# Shaping a minibinder for a Pseudomonas Ig-like domain

The target comes from a bacterial Ig-like domain-containing protein of Pseudomonas: MVTSQGDDNMATSTQELKAPKIDEPSEGARVENQVRFKGAGVPGATVQITKVEDQHLVLTTLVLADGTWAGTANENLEGLITVSAFQTLNQNTSPASPHRKFTVK

The starting design is a 90-residue minibinder: DQLMSEEEFRQLLKDVKEYFEENEDKLGRNPEQMDWLKNVYNFLDQAEEELEKGGSLSPETRELLQEVRSTMIRIYIEIKRALERRKKQQ

Modelled complex:
Amino acid sequence: MVTSQGDDNMATSTQELKAPKIDEPSEGARVENQVRFKGAGVPGATVQITKVEDQHLVLTTLVLADGTWAGTANENLEGLITVSAFQTLNQNTSPASPHRKFTVK
Amino acid sequence: DQLMSEEEFRQLLKDVKEYFEENEDKLGRNPEQMDWLKNVYNFLDQAEEELEKGGSLSPETRELLQEVRSTMIRIYIEIKRALERRKKQQ
Repeated sequence: MVTSQGDDNMATSTQELKAPKIDEPSEGARVENQVRFKGAGVPGATVQITKVEDQHLVLTTLVLADGTWAGTANENLEGLITVSAFQTLNQNTSPASPHRKFTVK
Repeated sequence: DQLMSEEEFRQLLKDVKEYFEENEDKLGRNPEQMDWLKNVYNFLDQAEEELEKGGSLSPETRELLQEVRSTMIRIYIEIKRALERRKKQQ
């Protein structure tokens, strides 16, 4: 069950994987569907964004070599939305990011 | 639960294509990007596989995927050449 693969990471040393950063939508933004998310993370990781209230997955995307990621929500969103993001690299999953709140018309 | 819809996948492919077009030479000269490139390839393959469980991809999406994969292969080849050149400097 437990693996030693955490010490055999490919791109970085054995540093703990940090939460990804959500850059857009900015805190308190008012946006329209389809909602675009943008941010930063560890190159090669997969970023997943969930609605905090029900843990519904709204985006899965990847972090590019320059450390940026972006994607469009997988569904229309409505009203006040709170999301959090986490990233996974080589079966190591980061903590969740701070909550990001925004409103969708 | 799907990883993403076909529309999401198509948009991801467009974003990745643009990134590669802007950065192909830089990526090809940096052998440390080999593992990143492999991770991206595997993710795209996983996403394609999941979407095909729900039906065939549109021709537009398949063309974008092919374009991205072709560019990734070119970058992979350049990284291998860069590694070979570094070994010969010894």

The site is mostly strand surface, including the target's Thr46, Gln48, Val58 to Leu64 and Ala70 to Thr72, bordered by loop residues such as Pro43, Ala65, Asp66 and Asn74. It mixes small polar side chains with hydrophobic ones.

Every structure and change in binding here comes from computation, not experiment. Each variant is compared with the baseline, the best design up to that point. Substitutions are always in the binder, and the residues they touch are the target's.

1. What happens with Leu3 to Met in the N-terminal loop and Asn39 to Asp in helix 2? The starting design has no reliable placement on the target, so neither residue has known contacts. The variant ranks lower and is dropped. It too lacks a clear binding mode, leaving no contacts to explain the difference.

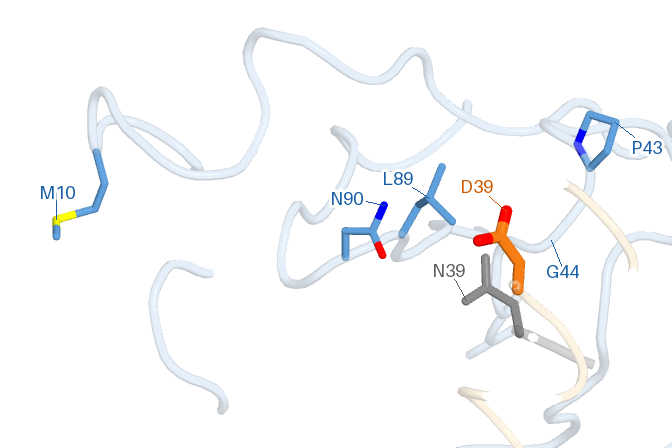
Asn39 to Asp near the target's Pro43, Gly44 and Leu89, with the old side chain in gray, the new one in orange and target residues in blue. These views use one predicted model apiece and draw its polar contacts as dashes; some don't hold up in repeat predictions, and the text doesn't count them.

2. What does Asp15 to Ile do in helix 1? The aspartate has no established partners. This substitution is predicted to strengthen binding greatly, and the variant becomes the baseline. The binder now settles on the target, with Ile15 grazing Leu64 and Ala70. That contact is light, so much of the gain may come from removing a charge beside a nonpolar patch.

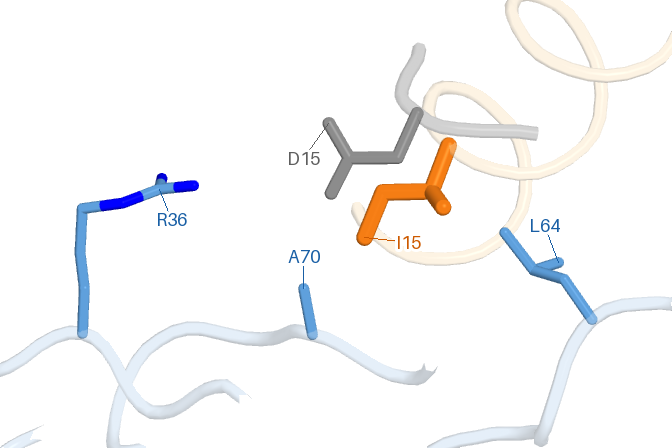
Asp15 to Ile, with the target's Leu64 and Ala70.

3. How does the loop respond to Leu3 to Gly? The leucine only brushes Leu57 and Thr60. The change is computed to be strongly unfavorable, and the binder loses its defined position. Such faint contacts hardly explain this, though leucine may help shape the loop.

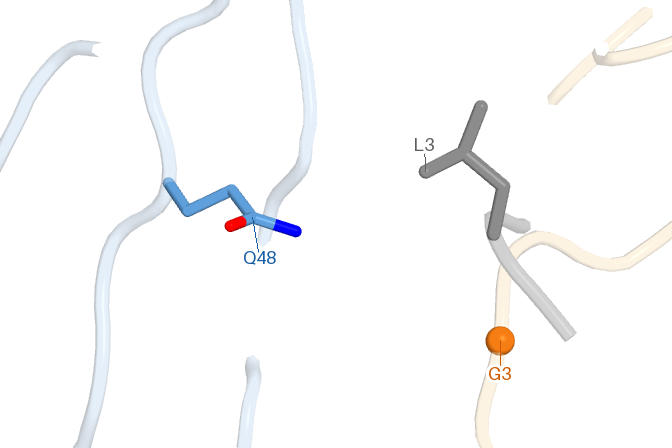
Leu3 to Gly, overlaid on the earlier pose, with the target's Gln48.

4. What about Phe43 to Tyr in helix 2? The phenylalanine rests against Thr46, Thr60 and Leu62. The variant ranks far lower, with no dependable pose. Tyrosine adds only a hydroxyl, which may lack room or a hydrogen-bonding partner here.

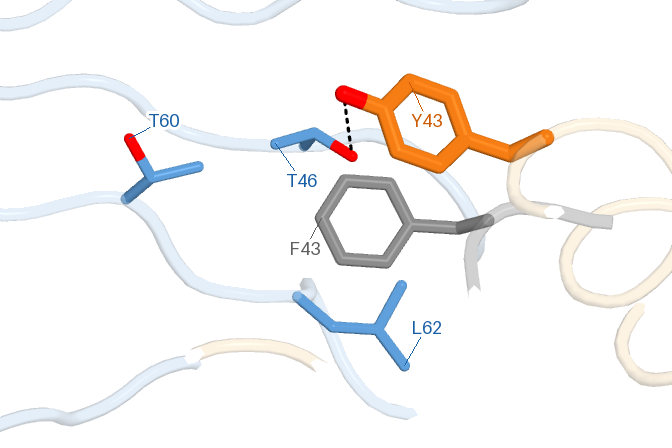
Phe43 to Tyr, with the target's Thr46, Thr60 and Leu62.

5. How does Leu3 to Met fare alone? Leu3 still lies lightly against Leu57 and Thr60. Methionine is predicted to weaken binding sharply, and the placement becomes uncertain. Hydrophobicity alone seems insufficient, and leucine's branched shape may matter, but the contacts do not show why.

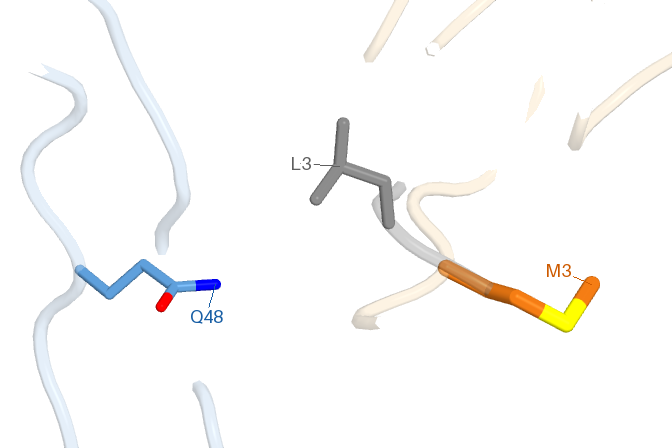
Leu3 to Met, overlaid on the earlier pose, with the target's Gln48.

6. What follows from Tyr19 to Lys in helix 1? The tyrosine lies across Leu64, Ala65 and Asp66 and hydrogen bonds to the Asp66 backbone. The substitution is computed to be highly unfavorable, leaving no settled complex. A flexible, charged chain is probably a poor stand-in for a flat ring, even beside an aspartate.

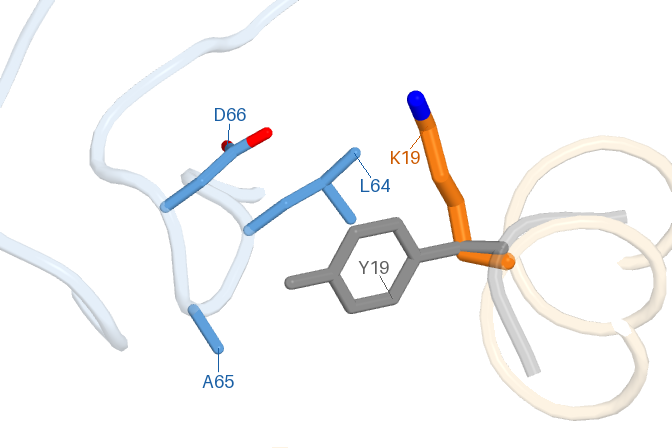
Tyr19 to Lys, overlaid on the earlier pose, with the target's Leu64, Ala65 and Asp66.

7. Does Val16 to Ile make a difference? This helix 1 valine has no consistent contact with the target. The variant ranks higher and is the new baseline. Ile16 just reaches Leu62, so its extra carbon may fill a little space at the interface or firm up the binder's own packing.

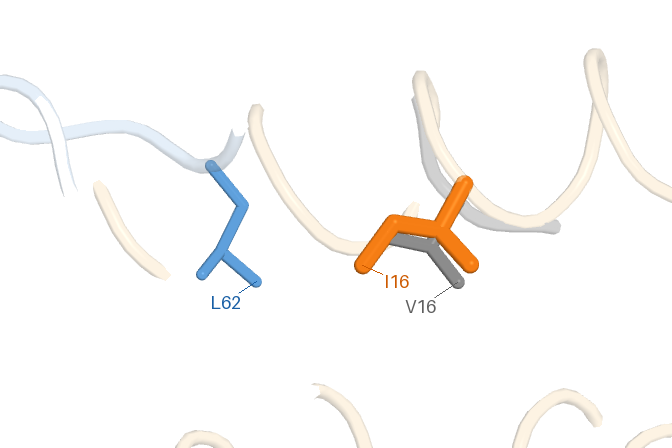
Val16 to Ile, with the target's Leu62.

8. What comes of pairing Glu8 to Arg with Leu12 to Ala? Both are in helix 1, where Glu8 sits against Asn74 and Leu12 against Leu62. Predicted binding weakens greatly, and no clear pose survives. Either the charge reversal or the loss of hydrophobic bulk could be responsible.

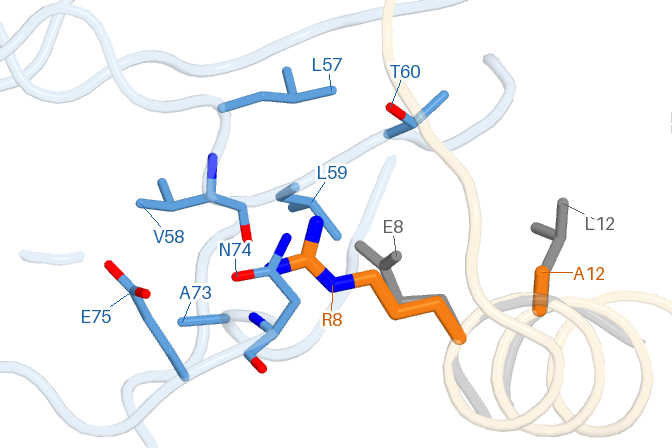
Glu8 to Arg and Leu12 to Ala, overlaid on the earlier pose, with target residues including Val58, Thr60 and Asn74.

9. And Glu8 to Tyr by itself? The glutamate's partner is again Asn74. This variant ranks far below the baseline and cannot be placed reliably. A bulky, rigid ring may not fit where a slender polar side chain does.

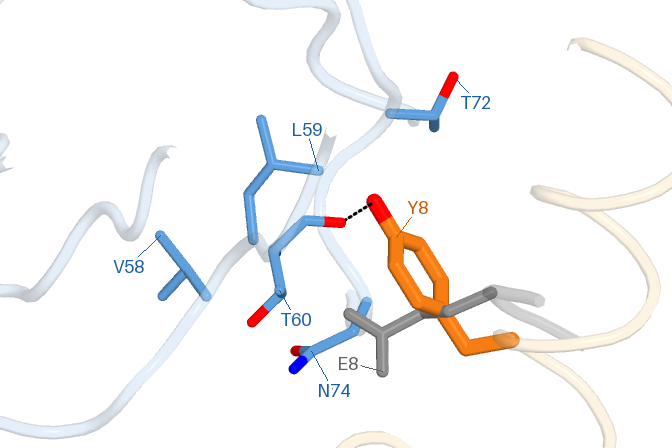
Glu8 to Tyr, with the target's Val58, Thr72 and Asn74.

10. How do Met4 to Leu and Leu27 to Thr behave together? Met4, in the loop, leans on Thr60, while Leu27 in helix 1 skims Ala65. The pair is computed to be unfavorable. Leu4 keeps only a trace of its contact, Thr27 has no lasting one, and the binder shifts. Leu12 and Ile15 gain packing on the target's strand, but the Leu3 backbone bond to Thr60 goes, as do the contacts of Glu8 with Asn74 and Tyr19 with Ala65. The losses apparently outweigh the gains.

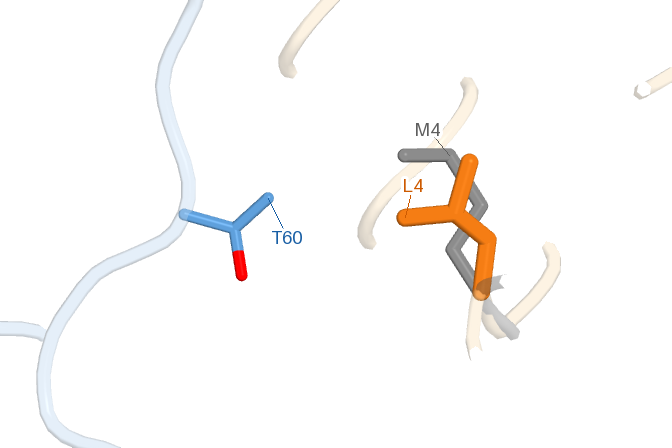
Met4 to Leu beside the target's Thr60, with the old binder overlaid on the new pose.

11. What is the effect of Leu12 to Tyr with Trp36 to Phe? Leu12 touches Leu62. Trp36, in helix 2, covers Pro43, Leu64 and Ala65 and hydrogen bonds to the Val63 backbone. The variant ranks much lower. Tyr12 bonds to Thr46 and spans Thr60 to Leu62, and Phe36 packs broadly, but phenylalanine has no ring NH to offer Val63. The binder also moves, losing the same three contacts as in the previous variant. Either substitution could be the cause.

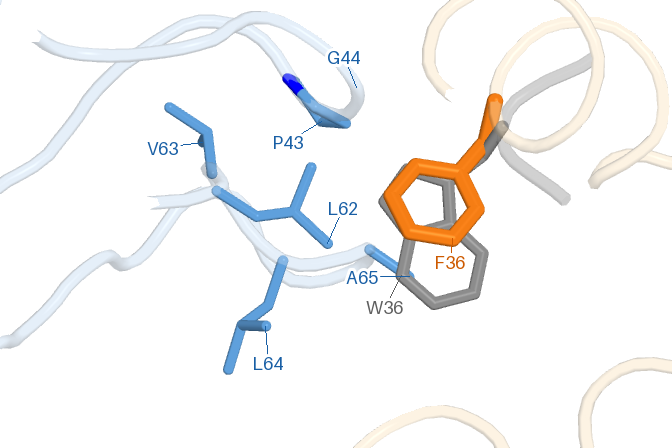
Trp36 to Phe, with the target's Pro43, Val63, Leu64 and Ala65.

12. What do Glu8 to Gln and Lys38 to Arg bring? Glu8 lies against Asn74, and Lys38 in helix 2 has no regular target partner. Together they are predicted to strengthen binding substantially, and both join the baseline. Gln8 keeps Asn74 and adds hydrogen bonds to the backbones of Val58 and Thr72, plausibly because an amide can donate as well as accept. Asn39 now meets Gly44. Arg38 makes no lasting contact, though its share of the gain cannot be separated out.

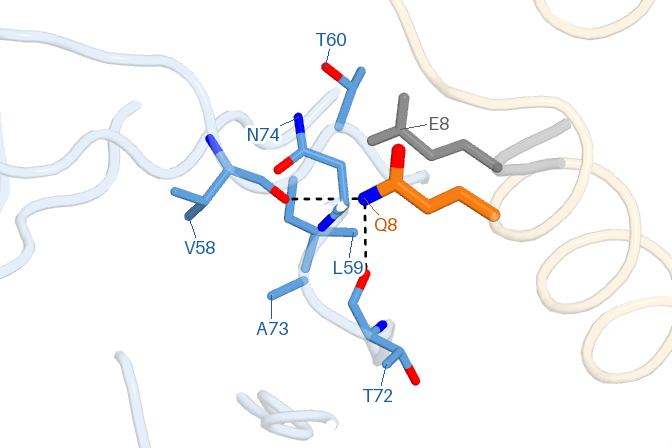
Glu8 to Gln, with the target's Val58, Thr72 and Asn74.

13. What does Tyr19 to His change? The tyrosine still covers Leu64 to Asp66 and bonds to the Asp66 backbone. The variant ranks about level, so Tyr19 stays. His19 touches Leu64 and Asp66 without the hydrogen bond, while Ile15 gains Leu64 and Val40 loses Leu62. A flat ring may matter more here than that bond.

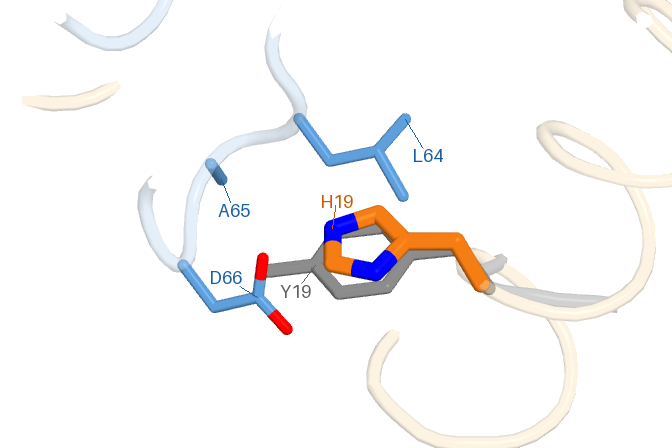
Tyr19 to His, with the target's Leu64, Ala65 and Asp66.

14. How about Tyr19 to Ile? This replaces the same ring over Leu64, Ala65 and Asp66. The computed effect is strongly unfavorable, and the pose is no longer well defined. Like the lysine and histidine results, this suggests that the loop favors an aromatic shape.

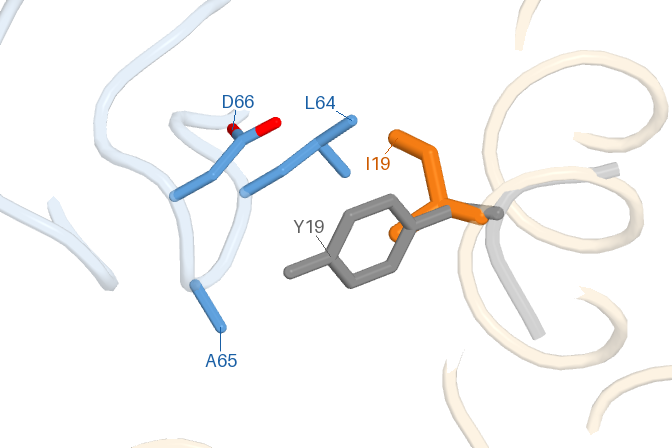
Tyr19 to Ile, overlaid on the earlier pose, with the target's Leu64, Ala65 and Asp66.

15. Where do Gln2 to Leu and Gln11 to Glu lead? Gln2 in the loop grazes Leu57, and Gln11 in helix 1 hydrogen bonds to Thr72. The variant ranks higher, and both substitutions are kept. Glu11 packs against Gly71 and Thr72 and bonds to both the side chain and backbone of Thr72, a natural role for a carboxylate. Leu2 takes over Leu3's packing and backbone bond at Thr60, while Leu3 settles on Leu57. The Asp1 backbone bonds to Gln48, and Phe43 adds Thr61. Both regions may contribute.

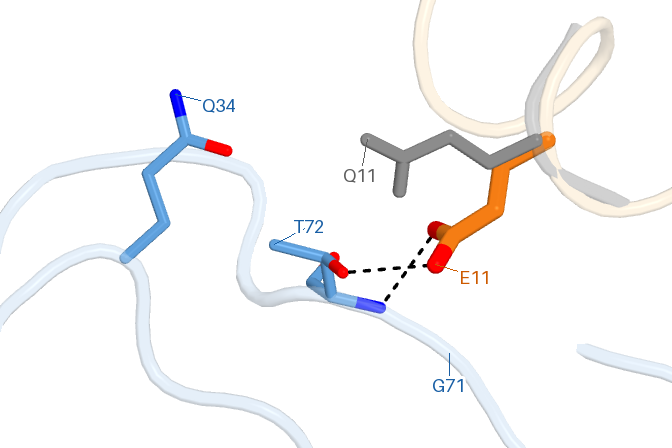
Gln11 to Glu, with the target's Gly71 and Thr72.

16. What results from Leu3 to Tyr with Tyr19 to Lys? Leu3 rests on Leu57, and Tyr19 on Leu64 to Asp66. The combination is predicted to weaken binding considerably. Tyr3 keeps Leu57, and Lys19 touches Leu64 and forms a salt bridge with Asp66. Ile15 trades Ala70 for Leu64, and Glu11 loses packing on Thr72. An exposed salt bridge probably cannot replace the ring, although Tyr3 may also carry a cost.

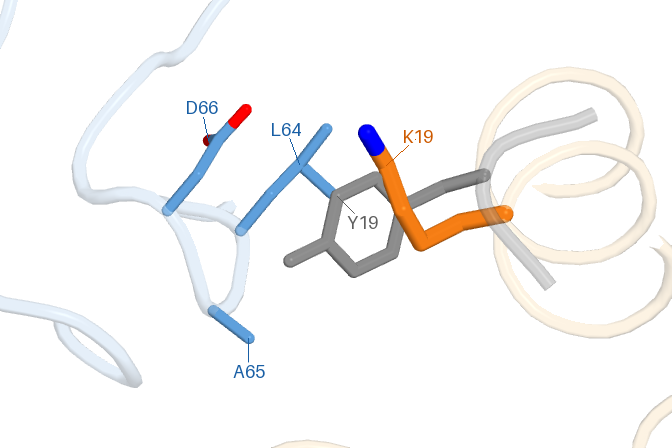
Tyr19 to Lys, with the target's Leu64, Ala65 and Asp66.

17. How do Glu11 to Gln and Gln33 to Val compare with the baseline? Glu11 holds Gly71 and Thr72, while Gln33 in helix 2 lightly touches Ala65. The variant ranks far lower and has no trustworthy placement. Earlier baselines held a pose with Gln11, so reverting it may not be the whole explanation, and Val33 could play a part.

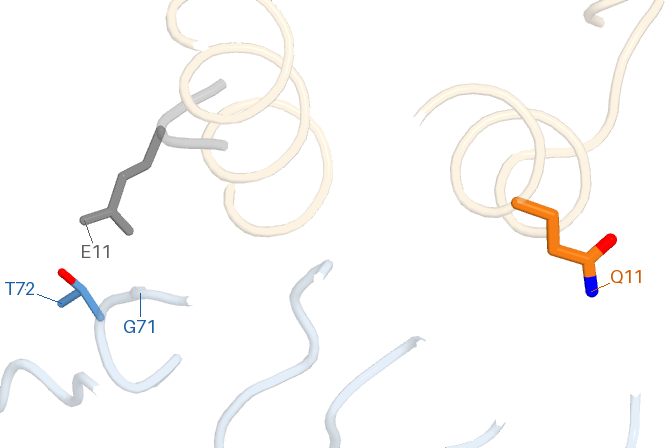
Glu11 to Gln, overlaid on the earlier pose, with the target's Gly71 and Thr72.

18. What about Leu2 to Arg alongside Phe43 to Trp? Leu2 packs against Thr60 and bonds to it through the backbone, and Phe43 covers Thr46 and Thr60 to Leu62. This pair is computed to be unfavorable. Arg2 only brushes Leu57, the Thr60 bond returns to Leu3, and Asp1 lets go of Gln48. Trp43 bonds to Thr46 but packs only on Leu62, and Asn39 swaps packing on Gly44 for a bond to its backbone. The new hydrogen bonds seem not to repay the lost packing.

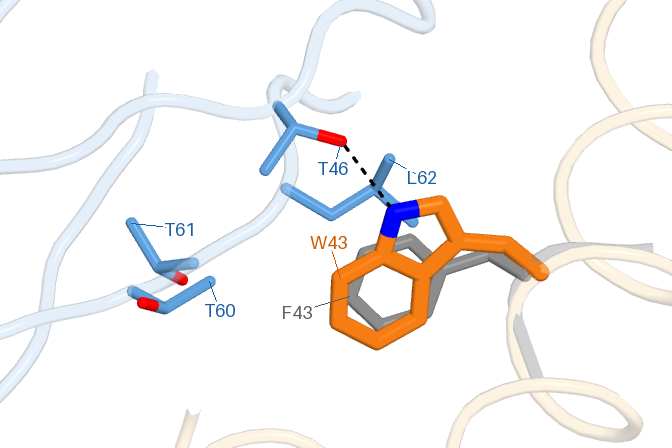
Phe43 to Trp with the target's Thr46 and Thr60 to Leu62, with the old binder overlaid on the new pose.

19. What happens when Leu3 to Val accompanies Phe43 to Tyr? Leu3 sits on Leu57, and Phe43 on Thr46 and Thr60 to Leu62. Binding is predicted to weaken markedly, and the pose becomes unreliable. Tyr43 did the same alone on an earlier baseline, so it may be enough to explain this, leaving valine's effect unknown.

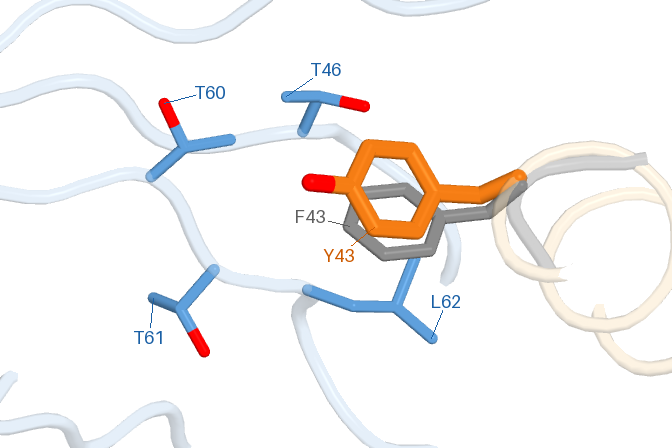
Phe43 to Tyr, overlaid on the earlier pose, with the target's Thr46 and Thr60 to Leu62.

The best design is variant 15, which ranks far above the start and has a confidently predicted interface. It carries Gln2 to Leu, Glu8 to Gln, Gln11 to Glu, Asp15 to Ile, Val16 to Ile and Lys38 to Arg.

Its sequence is: DLLMSEEQFRELLKIIKEYFEENEDKLGRNPEQMDWLRNVYNFLDQAEEELEKGGSLSPETRELLQEVRSTMIRIYIEIKRALERRKKQQ

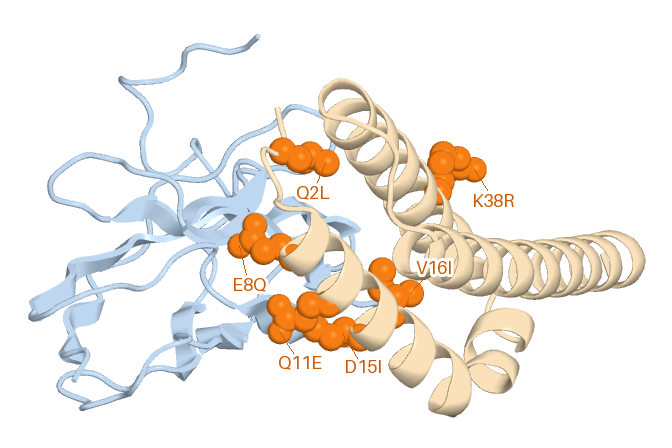
The final complex, with the target in pale blue, the binder in pale orange and side chains that differ from the start as orange spheres.

For this target, the predictions favor a hydrophobic center with well-placed polar contacts at the edge. The binder's Leu12, Val40 and Phe43 gather around the target's Leu62, with isoleucine preferred at binder positions 15 and 16. Trp36 covers the target's Pro43, Leu64 and Ala65 while bonding to the Val63 backbone. Binder position 19 favors a ring, tyrosine or histidine, over the target's Leu64 and Asp66.

At the edge, the best modelled arrangement has the binder's Gln8 bonding to the backbones of the target's Val58 and Thr72, and Glu11 holding Thr72. The binder's Leu2, Leu3 and Met4 lie on the target's Leu57 and Thr60. Gln8, Glu11 and Leu2 each arrived with a second substitution, so their individual value is less certain.

The predictions argue against aspartate at binder position 15, tyrosine at 8 or 43, lysine or isoleucine at 19, and glycine or methionine at 3. They also caution against giving up established packing for a new hydrogen bond or salt bridge.